# Antibody Fv substitutions against Gloeobacter Glr1164

The target is the Glr1164 protein from Gloeobacter, possibly a single domain of it. Its binding site is a largely helical patch of aromatic side chains, bordered by charged residues, loops and a stretch of strand.

Target sequence: MNGELRSISTEDTSLIPRRQGVLECLRCHWPEIQSYGVKTIAVFGSTARDEARPDSDVDLLVEFEADARVTFYQFCDLQDYLESILRIRVDLGTFDSLRPRTAAKILKEAVYV

Starting Fv: VH: EVQLQESGPGLVQPSQSLSITCTVSGFSLTNSIVHWVRQSPGKGLEWLGVILSRDNTFYNAAFISRLSISKDNSKSQVFFKMNSLQTNDTAIYFCVRYVSLGEDSDYWGQGTLVTVSA VL: DVLMTQTPLSLPVSLGDQASISCRSSQTLDDRYGSDQLEWYLQKPGQSPKLLIYKASNRASGVPDRFSGSGSGTDFTLKISRVEAADLGVYYCFQTLQPPLTFGGGTKLEIK

Modelled complex:
């Protein structure tokens, strides 16, 4: 029972820090991520600070190409794909949807792929 | 049978916060996208925001500084909170379920009237 | 924001007439896969809006075939081939592509 709840979040128990592992995974799958219309993807939050716990979600931001024309359904498909390649739960947002109060802090800590 | 039912305070004073609960039945919130829409005589139908199946949210930029949407999948409830209400926030507020697979159905709650009056 | 312009604002008809309602968007509504993210709703007095058409031309479940949607890109049309009393109310177009999602101003279908 408990091992299966852990399986999504076990990547940070490797010899590679979680931030480095997430960035490498995203780079490795970049052509497929681009196929969703993604122009830019970045990590923020505890993963970006290398402070993530084993059960932490990975906080990601995307910017779509100007012509991408992506629906909320297609956004959900991208989130499912990112979870599948990272094997960690993903909290996916967009740069232009950030709350004004938190935007400056998040953008300052963002680590781009 | 799919149903959504909004429960709100009815009357709110200016500068106060609005809390509305959308209780759903006949479908799982885990696989659903829920939008919030309001309707007023002055501005017609306005999209306010959405909570996606994975709890991520997107807000209309005009409301983002004072709006928060969350949900509890186990209780079949979606929560809408908007701060700093003014009289022009008087409207009927709806929660709207969209099928995540792009099916040919959507479902609207009956709506709850919120009046902002001193 | 994508501006949605409906014409006419009011459409008086006789029962049995054909009705045609136009919706124009300020930006293209075709998504990255070529689907037009445009919906049509009917709101009857005292009721919530009800979906008629999704993706510009697909009838929602239970919607009679006298309703048809057409158009692409920025220009869309809803047609009702034979208006019935149950069809009276306010029609809205709604774009579901670009946040903030936006509605047209409405078209009131009413008896002459």
């Amino acid at each position: 029972m408990n091992g299966e709840l852990r399986s999504i979040s076990t990547e940070d128990t490797s010899l590679i820090p979680r931030r480095q592992g997430v960035l490498e995974c995203l780079r490795c799958h970049w052509p497929e991520i681009q196929s969703y219309g993604v122009k830019t993807i970045a990590v923020f939050g505890s993963t970006a600070r290398d402070e993530a716990r084993p059960d932490s979600d990975v906080d990601l931001l995307v910017e779509f190409e100007a012509d991408a024309r992506v629906t909320f359904y297609q956004f959900c498909d991208l989130q499912d794909y990112l979870e599948s390649i990272l094997r960690i739960r993903v909290d996916l947002g967009t740069f232009d949807s950030l709350r004004p109060r938190t935007a400056a802090k998040i953008l300052k800590e963002a680590v781009y792929v | 049978e799919v149903q959504l039912q909004e429960s709100g305070p009815g009357l709110v004073q200016p500068s106060q916060s609005l809390s509305i609960t959308c209780t759903v039945s006949g479908f799982s919130l885990t696989n659903s996208i829920v939008h919030w829409v309001r309707q007023s005589p002055g501005k017609g139908l306005e999209w306010l925001g959405v909570i996606l199946s994975r709890d991520n949210t997107f807000y209309n930029a005009a409301f983002i500084s004072r709006l928060s949407i969350s949900k509890d999948n186990s209780k079949s409830q979606v929560f809408f909170k908007m701060n700093s209400l003014q009289t022009n926030d008087t409207a009927i507020y709806f929660c709207v379920r969209y099928v995540s697979l792009g099916e040919d159905s959507d479902y609207w709650g009956q709506g709850t009237l919120v009046t902002v009056s001193a | 924001d994508v501006l949605m312009t409906q014409t006419p604002l009011s459409l008086p008809v006789s029962l049995g007439d054909q009705a045609s309602i136009s919706c124009r968007s300020s930006q293209t509504l075709d998504d990255r896969y070529g689907s037009d993210q445009l919906e049509w709703y009917l709101q009857k007095p005292g009721q919530s809006p009800k979906l008629l058409i999704y993706k510009a031309s697909n009838r929602a479940s239970g919607v009679p075939d006298r309703f048809s949607g057409s158009g692409s890109g920025t220009d869309f049309t809803l047609k009702i081939s034979r208006v019935e009393a149950a069809d009276l109310g306010v029609y809205y177009c709604f774009q579901t592509l670009q946040p903030p999602l936006t509605f047209g101003g409405g078209t009131k279908l009413e008896i002459k």

All structures and outcomes here are computed predictions, with no experimental check. Numbering runs sequentially along each chain and follows no antibody scheme. Binder residues are marked VH or VL, and unmarked residues belong to the target.

In the starting model, VH H35, VH W47, VH V50, VH L52, VH F58, VL P99 and VL L101 surround the target's F72. CDR-H2 also reaches Q79, D80, E83 and R99, while CDR-L1 lies against R69, T71 and Q74. Each trial is compared with the parent sequence, meaning the best design up to that point.

## Trial 1: VL D31E and VL Y33D

With VL D31E and VL Y33D, the modelled interface deteriorates sharply. In the parent sequence both CDR-L1 residues engage Q74, the aspartate through a hydrogen bond and the tyrosine through packing. The variant cannot be placed reliably, so its contacts are unknown. Removing a ring while adding charge to an already acidic loop may be responsible, but the two substitutions are not separated.

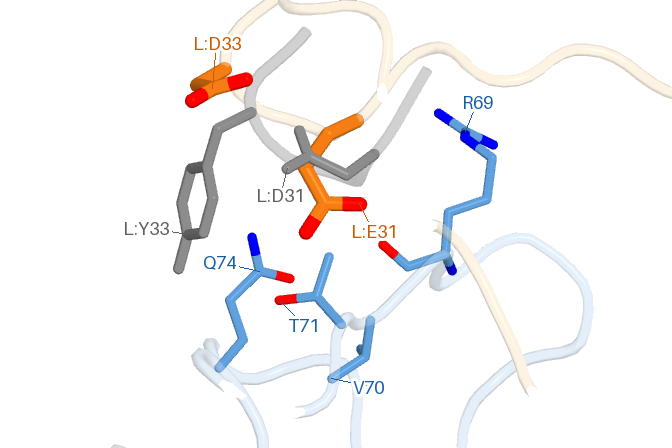
VL Y33D and VL D31E laid onto the earlier pose near R69, T71 and Q74, with old side chains gray, new ones orange and target residues blue. These views use one predicted model apiece and draw its polar contacts as dashes; the text follows the consensus of the predictions, so the two can differ.

## Trial 2: VH F58T and VL T28Y

The modelled interface deteriorates when VH F58T is paired with VL T28Y. VH F58 rests against F72, F75, T94 and S97, whereas the smaller threonine meets Y73 in a shifted pose. VH L52 also loses F72 and C76, and VH I64 stops packing against R99. VL T28 only grazes R69, and its replacement finds no lasting contact, so the missing phenyl ring is the likelier cause.

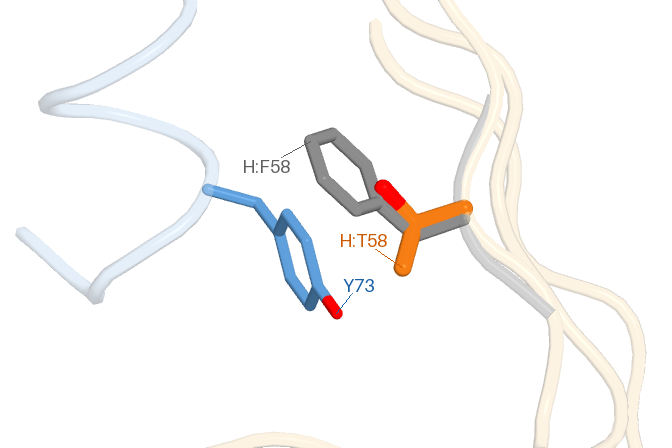
VH F58T beside Y73, with the old binder laid onto the new pose.

## Trial 3: VH N56D and VH Y98P

VH N56D with VH Y98P brings a large deterioration in the modelled interface. VH N56 hydrogen-bonds to Q79 and the L92 backbone, and VH Y98 lies against Y73. No dependable pose emerges for the variant. Aspartate replaces a neutral amide with a charge, while proline removes a ring and constrains the CDR-H3 backbone, and either could be costly.

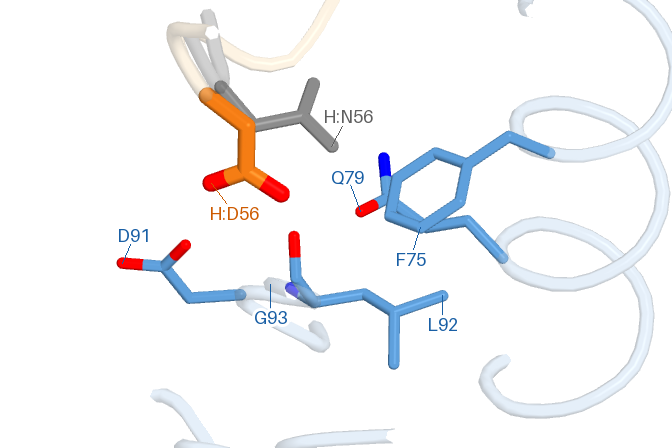
VH N56D laid onto the earlier pose, near F75, Q79, D91 and L92.

## Trial 4: VH E103Y and VL P99Q

With VH E103Y and VL P99Q, the modelled interface improves. The contacts do not explain why. Neither residue at VH 103 touches the target steadily, and glutamine at VL 99 sits against F72 as proline does. Elsewhere, VH L52 loses F72 and VH F58 loses T94. Both substitutions are carried into the parent sequence.

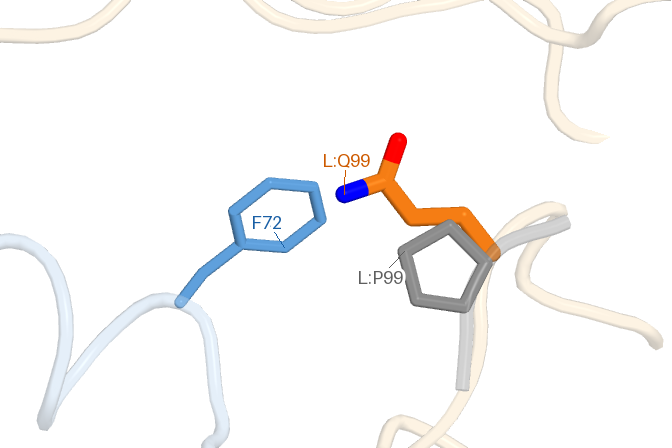
VL P99Q next to F72.

## Trial 5: VH F58Y and VL R32G

Combining VH F58Y with VL R32G makes the modelled interface deteriorate. The Fv adopts a different pose, in which VH Y58 meets Y73 instead of F72, F75 and S97. VL R32 hydrogen-bonds to the backbones of S35, A68 and R69, but glycine holds no steady contact. The added hydroxyl may suit the aromatic patch poorly, and glycine may loosen CDR-L1.

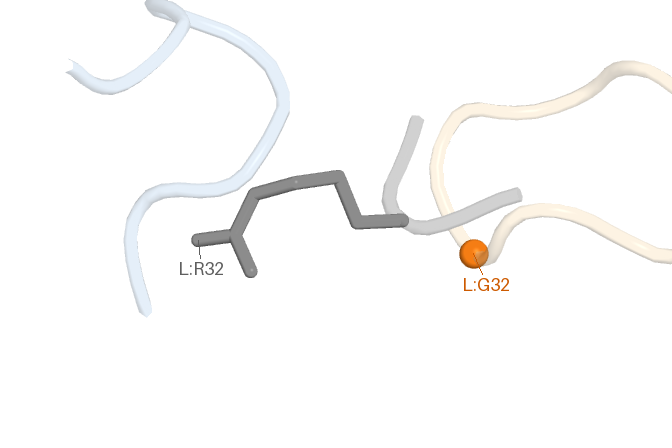
VL R32G, with the old binder laid onto the new pose and no target residue near enough to draw.

## Trial 6: VH Y98R and VL L101S

The modelled interface deteriorates with VH Y98R and VL L101S. Arginine keeps the tyrosine's packing against Y73 and adds a hydrogen bond to it. Serine, however, hardly reaches F72, which the leucine helps enclose, and VH Y59 loses its hydrogen bond to R99. Poorer nonpolar cover around F72 plausibly outweighs the new bond.

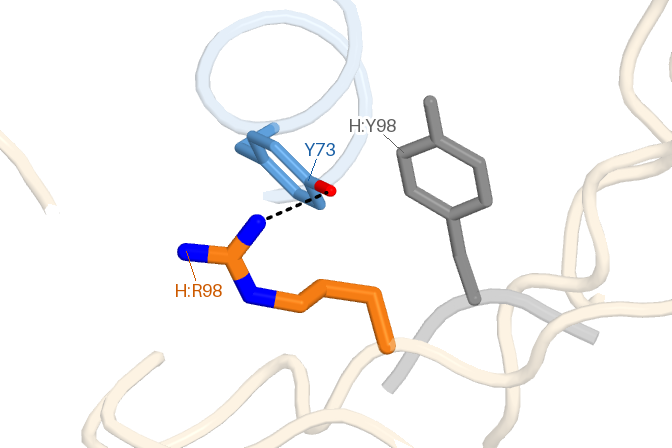
VH Y98R beside Y73.

## Trial 7: VH F58W and VL L97F

After VH F58W and VL L97F, the modelled interface deteriorates severely. Both enlarge side chains that already touch the target, VH F58 at F72, F75 and S97, and VL L97 at R69. Crowding is a reasonable guess, although the variant's placement is too uncertain to show it.

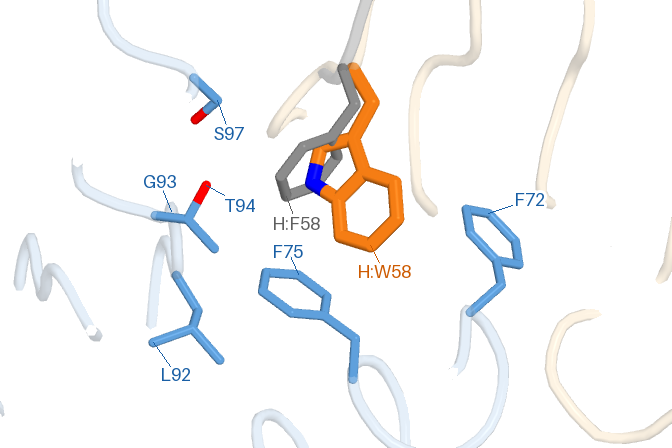
VH F58W among F72, F75, L92, T94 and S97.

## Trial 8: VL D31E and VL Q99L

VL D31E and VL Q99L cause the modelled interface to deteriorate. Glutamate keeps the hydrogen bond to Q74 and adds packing against T71, while leucine stays on F72. Around them, VH I33 and VH L52 gain F72, and VH F58 gains G93. In exchange, VH W47 loses F72, VH I33 loses C76 and VL Y33 loses Q74.

This mixed picture offers no single cause. The setback is milder than in trial 1, which hints that VL Y33D contributes there.

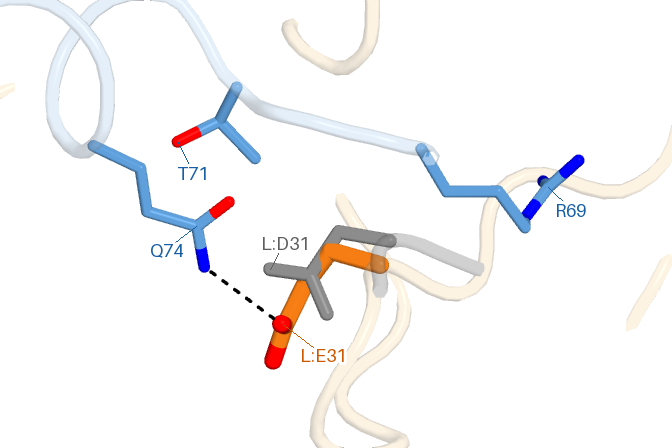
VL D31E near R69, T71 and Q74.

## Trial 9: VH D55N and VL Q37N

The modelled interface deteriorates greatly with VH D55N and VL Q37N. Either residue at VH 55 only brushes R89. VL Q37 packs against T71, but asparagine, a methylene shorter, scarcely reaches it. The pose shifts, VL R32 loses its backbone hydrogen bond with R69, and VH R54 stops packing against R89. Lost reach at VL 37 may unseat CDR-L1, though the charge removed at VH 55 could also matter.

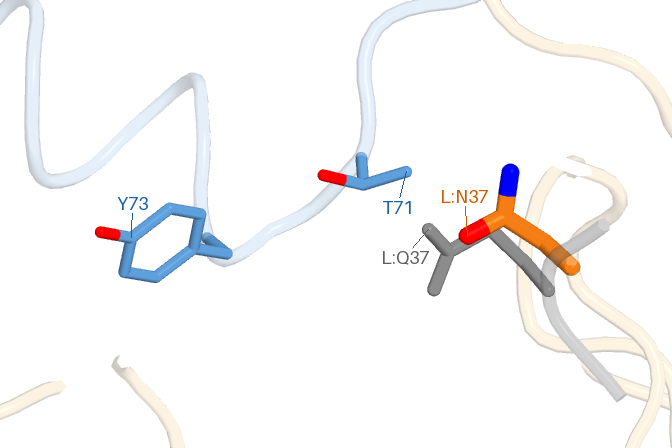
VL Q37N near T71 and Y73.

## Trial 10: VH N56D and VL D30S

With VH N56D and VL D30S, the modelled interface deteriorates markedly. VH D56 keeps the hydrogen bonds to Q79 and L92 but puts a negative charge near D91. VL S30 retains the backbone hydrogen bond to R69 and gives up the salt bridge. VH L52 regains F72, and VH R54 loses its packing against R89. Repulsion from D91 would fit both this result and trial 3, although neither isolates VH N56D.

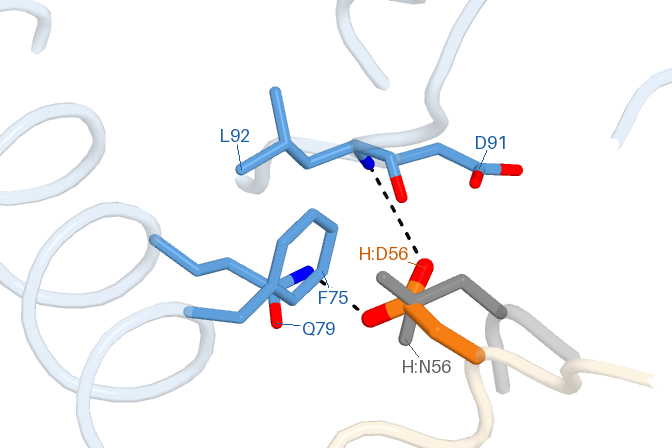
VH N56D near F75, Q79, D91 and L92.

## Trial 11: VH S53Y and VH D55Y

VH S53Y and VH D55Y leave the modelled interface essentially unchanged. VH S53 skims Q79 and R89, and its replacement packs against C76. VH Y55, like the aspartate, just brushes R89. VH L52 picks up F72 while VH R54 stops packing against R89. These peripheral positions seem to accept large rings without net benefit, and the parent sequence is retained.

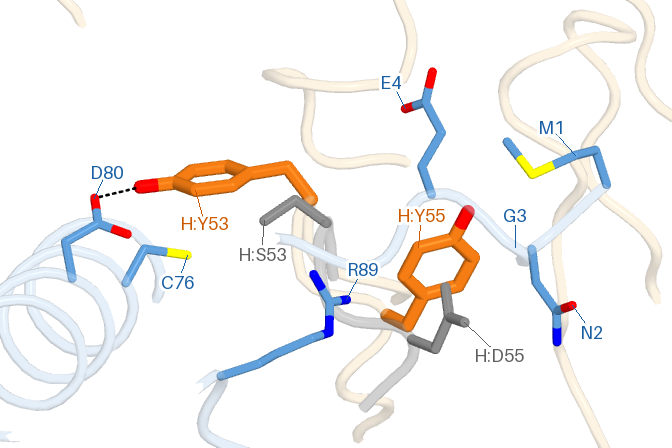
VH S53Y and VH D55Y near C76, D80, R89 and the target's N-terminal residues.

## Trial 12: VL Q37N and VL L97F

Pairing VL Q37N with VL L97F makes the modelled interface deteriorate sharply. The original residues lie against T71 and R69 respectively, and the variant yields no trustworthy pose. Each substitution also features in an earlier large setback, which suggests that this target loop needs a close fit, though neither is tested alone.

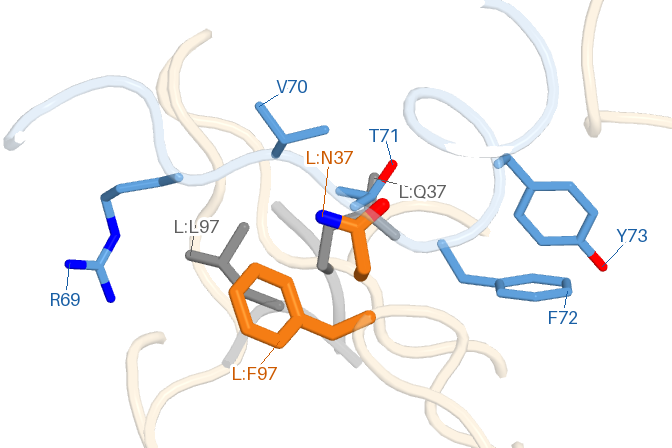
VL L97F and VL Q37N along the target segment from R69 to Y73.

## Trial 13: VH Y59F and VL R32Y

The modelled interface deteriorates following VH Y59F and VL R32Y. Phenylalanine still lies against R99 but lacks the hydroxyl, and the hydrogen bond disappears. VL Y32 keeps the bonds to the S35 and R69 backbones but loses the one to A68. The pose shifts, and VH R54 parts from R89. Either missing hydrogen bond could contribute.

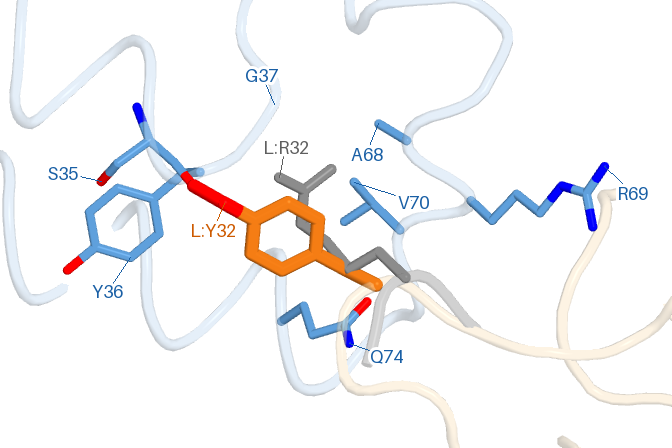
VL R32Y near S35, Y36, A68 and R69.

## Trial 14: VH L101K and VL D30L

The modelled interface improves with VH L101K and VL D30L. VH L101, in CDR-H3, has no stable contact, whereas lysine forms a salt bridge with D77. VL L30 loses the salt bridge to R69 but keeps the backbone hydrogen bond. The new charge pair probably drives the gain, although the leucine's share is unknown. Since the R69 salt bridge appears dispensable here, VH N56D becomes the stronger suspect in trial 10. Both new substitutions enter the parent sequence.

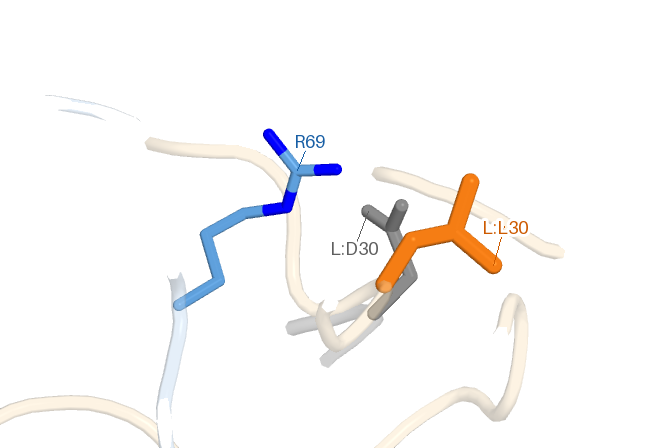
VL D30L beside R69.

## Trial 15: VH N56K and VH F58Y

With VH N56K and VH F58Y, the modelled interface deteriorates. Lysine loses the asparagine's hydrogen bonds to Q79 and L92 and only grazes D80. The pose changes, and VH Y58 leaves F72, F75 and S97 for Y73, as in trial 5. That repetition points toward the tyrosine, though lysine may also be too long for the asparagine's niche.

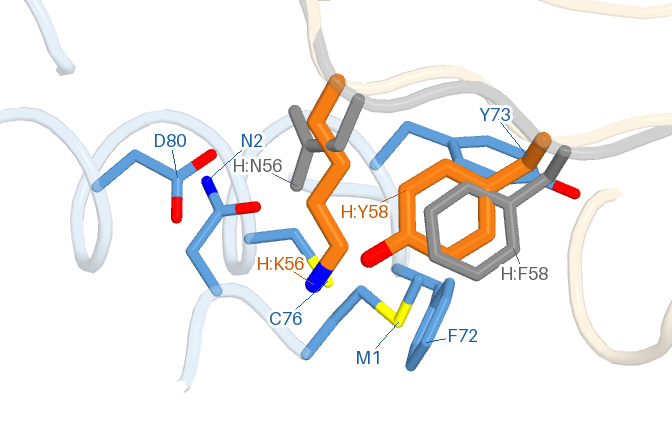
VH F58Y and VH N56K near F72, Y73, C76 and D80, with the old binder laid onto the new pose.

## Final design: VH L101K, VH E103Y, VL D30L and VL P99Q

The best design comes from trial 14 and includes the substitutions of trial 4. Its modelled interface improves greatly on the starting one and is predicted with moderate confidence. In this model VH S100 and VH Y103 both pack against Y73, and VH L52 again touches F72.

Final Fv: VH: EVQLQESGPGLVQPSQSLSITCTVSGFSLTNSIVHWVRQSPGKGLEWLGVILSRDNTFYNAAFISRLSISKDNSKSQVFFKMNSLQTNDTAIYFCVRYVSKGYDSDYWGQGTLVTVSA VL: DVLMTQTPLSLPVSLGDQASISCRSSQTLLDRYGSDQLEWYLQKPGQSPKLLIYKASNRASGVPDRFSGSGSGTDFTLKISRVEAADLGVYYCFQTLQQPLTFGGGTKLEIK

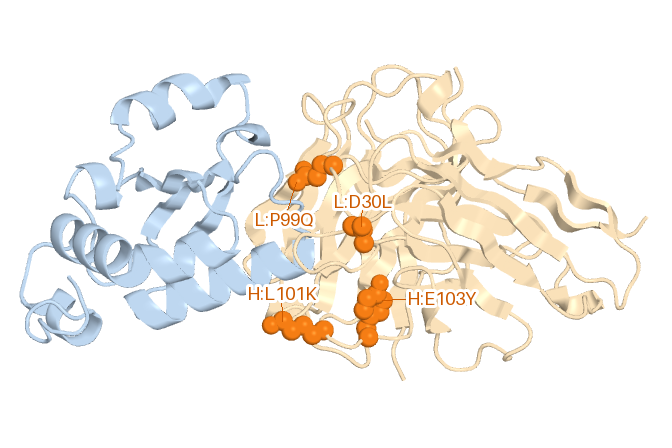
The whole final complex, with the target pale blue, the binder pale orange and side chains that differ from the start as orange spheres.

## What the predictions favor

The predictions favor a snug, largely nonpolar enclosure for F72, including VH W47, VH V50, VH L52, VH F58 and VL L101, with glutamine accepted at VL 99. Phenylalanine is preferred at VH 58, where variants carrying threonine, tyrosine or tryptophan all fare worse.

Around this core, they favor a neutral amide at VH 56 for Q79 and L92, tyrosine at VH 59 for R99, and CDR-H3 aromatics against Y73. Positive side chains complement the acidic helix, with VH K101 facing D77 and VH R54 facing D80 and E83. On the light chain, the best model keeps VL D31 and VL Y33 at Q74, VL R32 bonded to the target backbone, VL Q37 at T71 and VL L97 at R69. VL 30 bonds through its backbone and need not be acidic.

Because the substitutions come in pairs, these individual preferences are inferences. With that limit, the predictions argue against negative charge beside D91, smaller side chains around F72, a shorter one at VL 37, a bulkier one at VL 97, and proline at VH 98 or glycine at VL 32.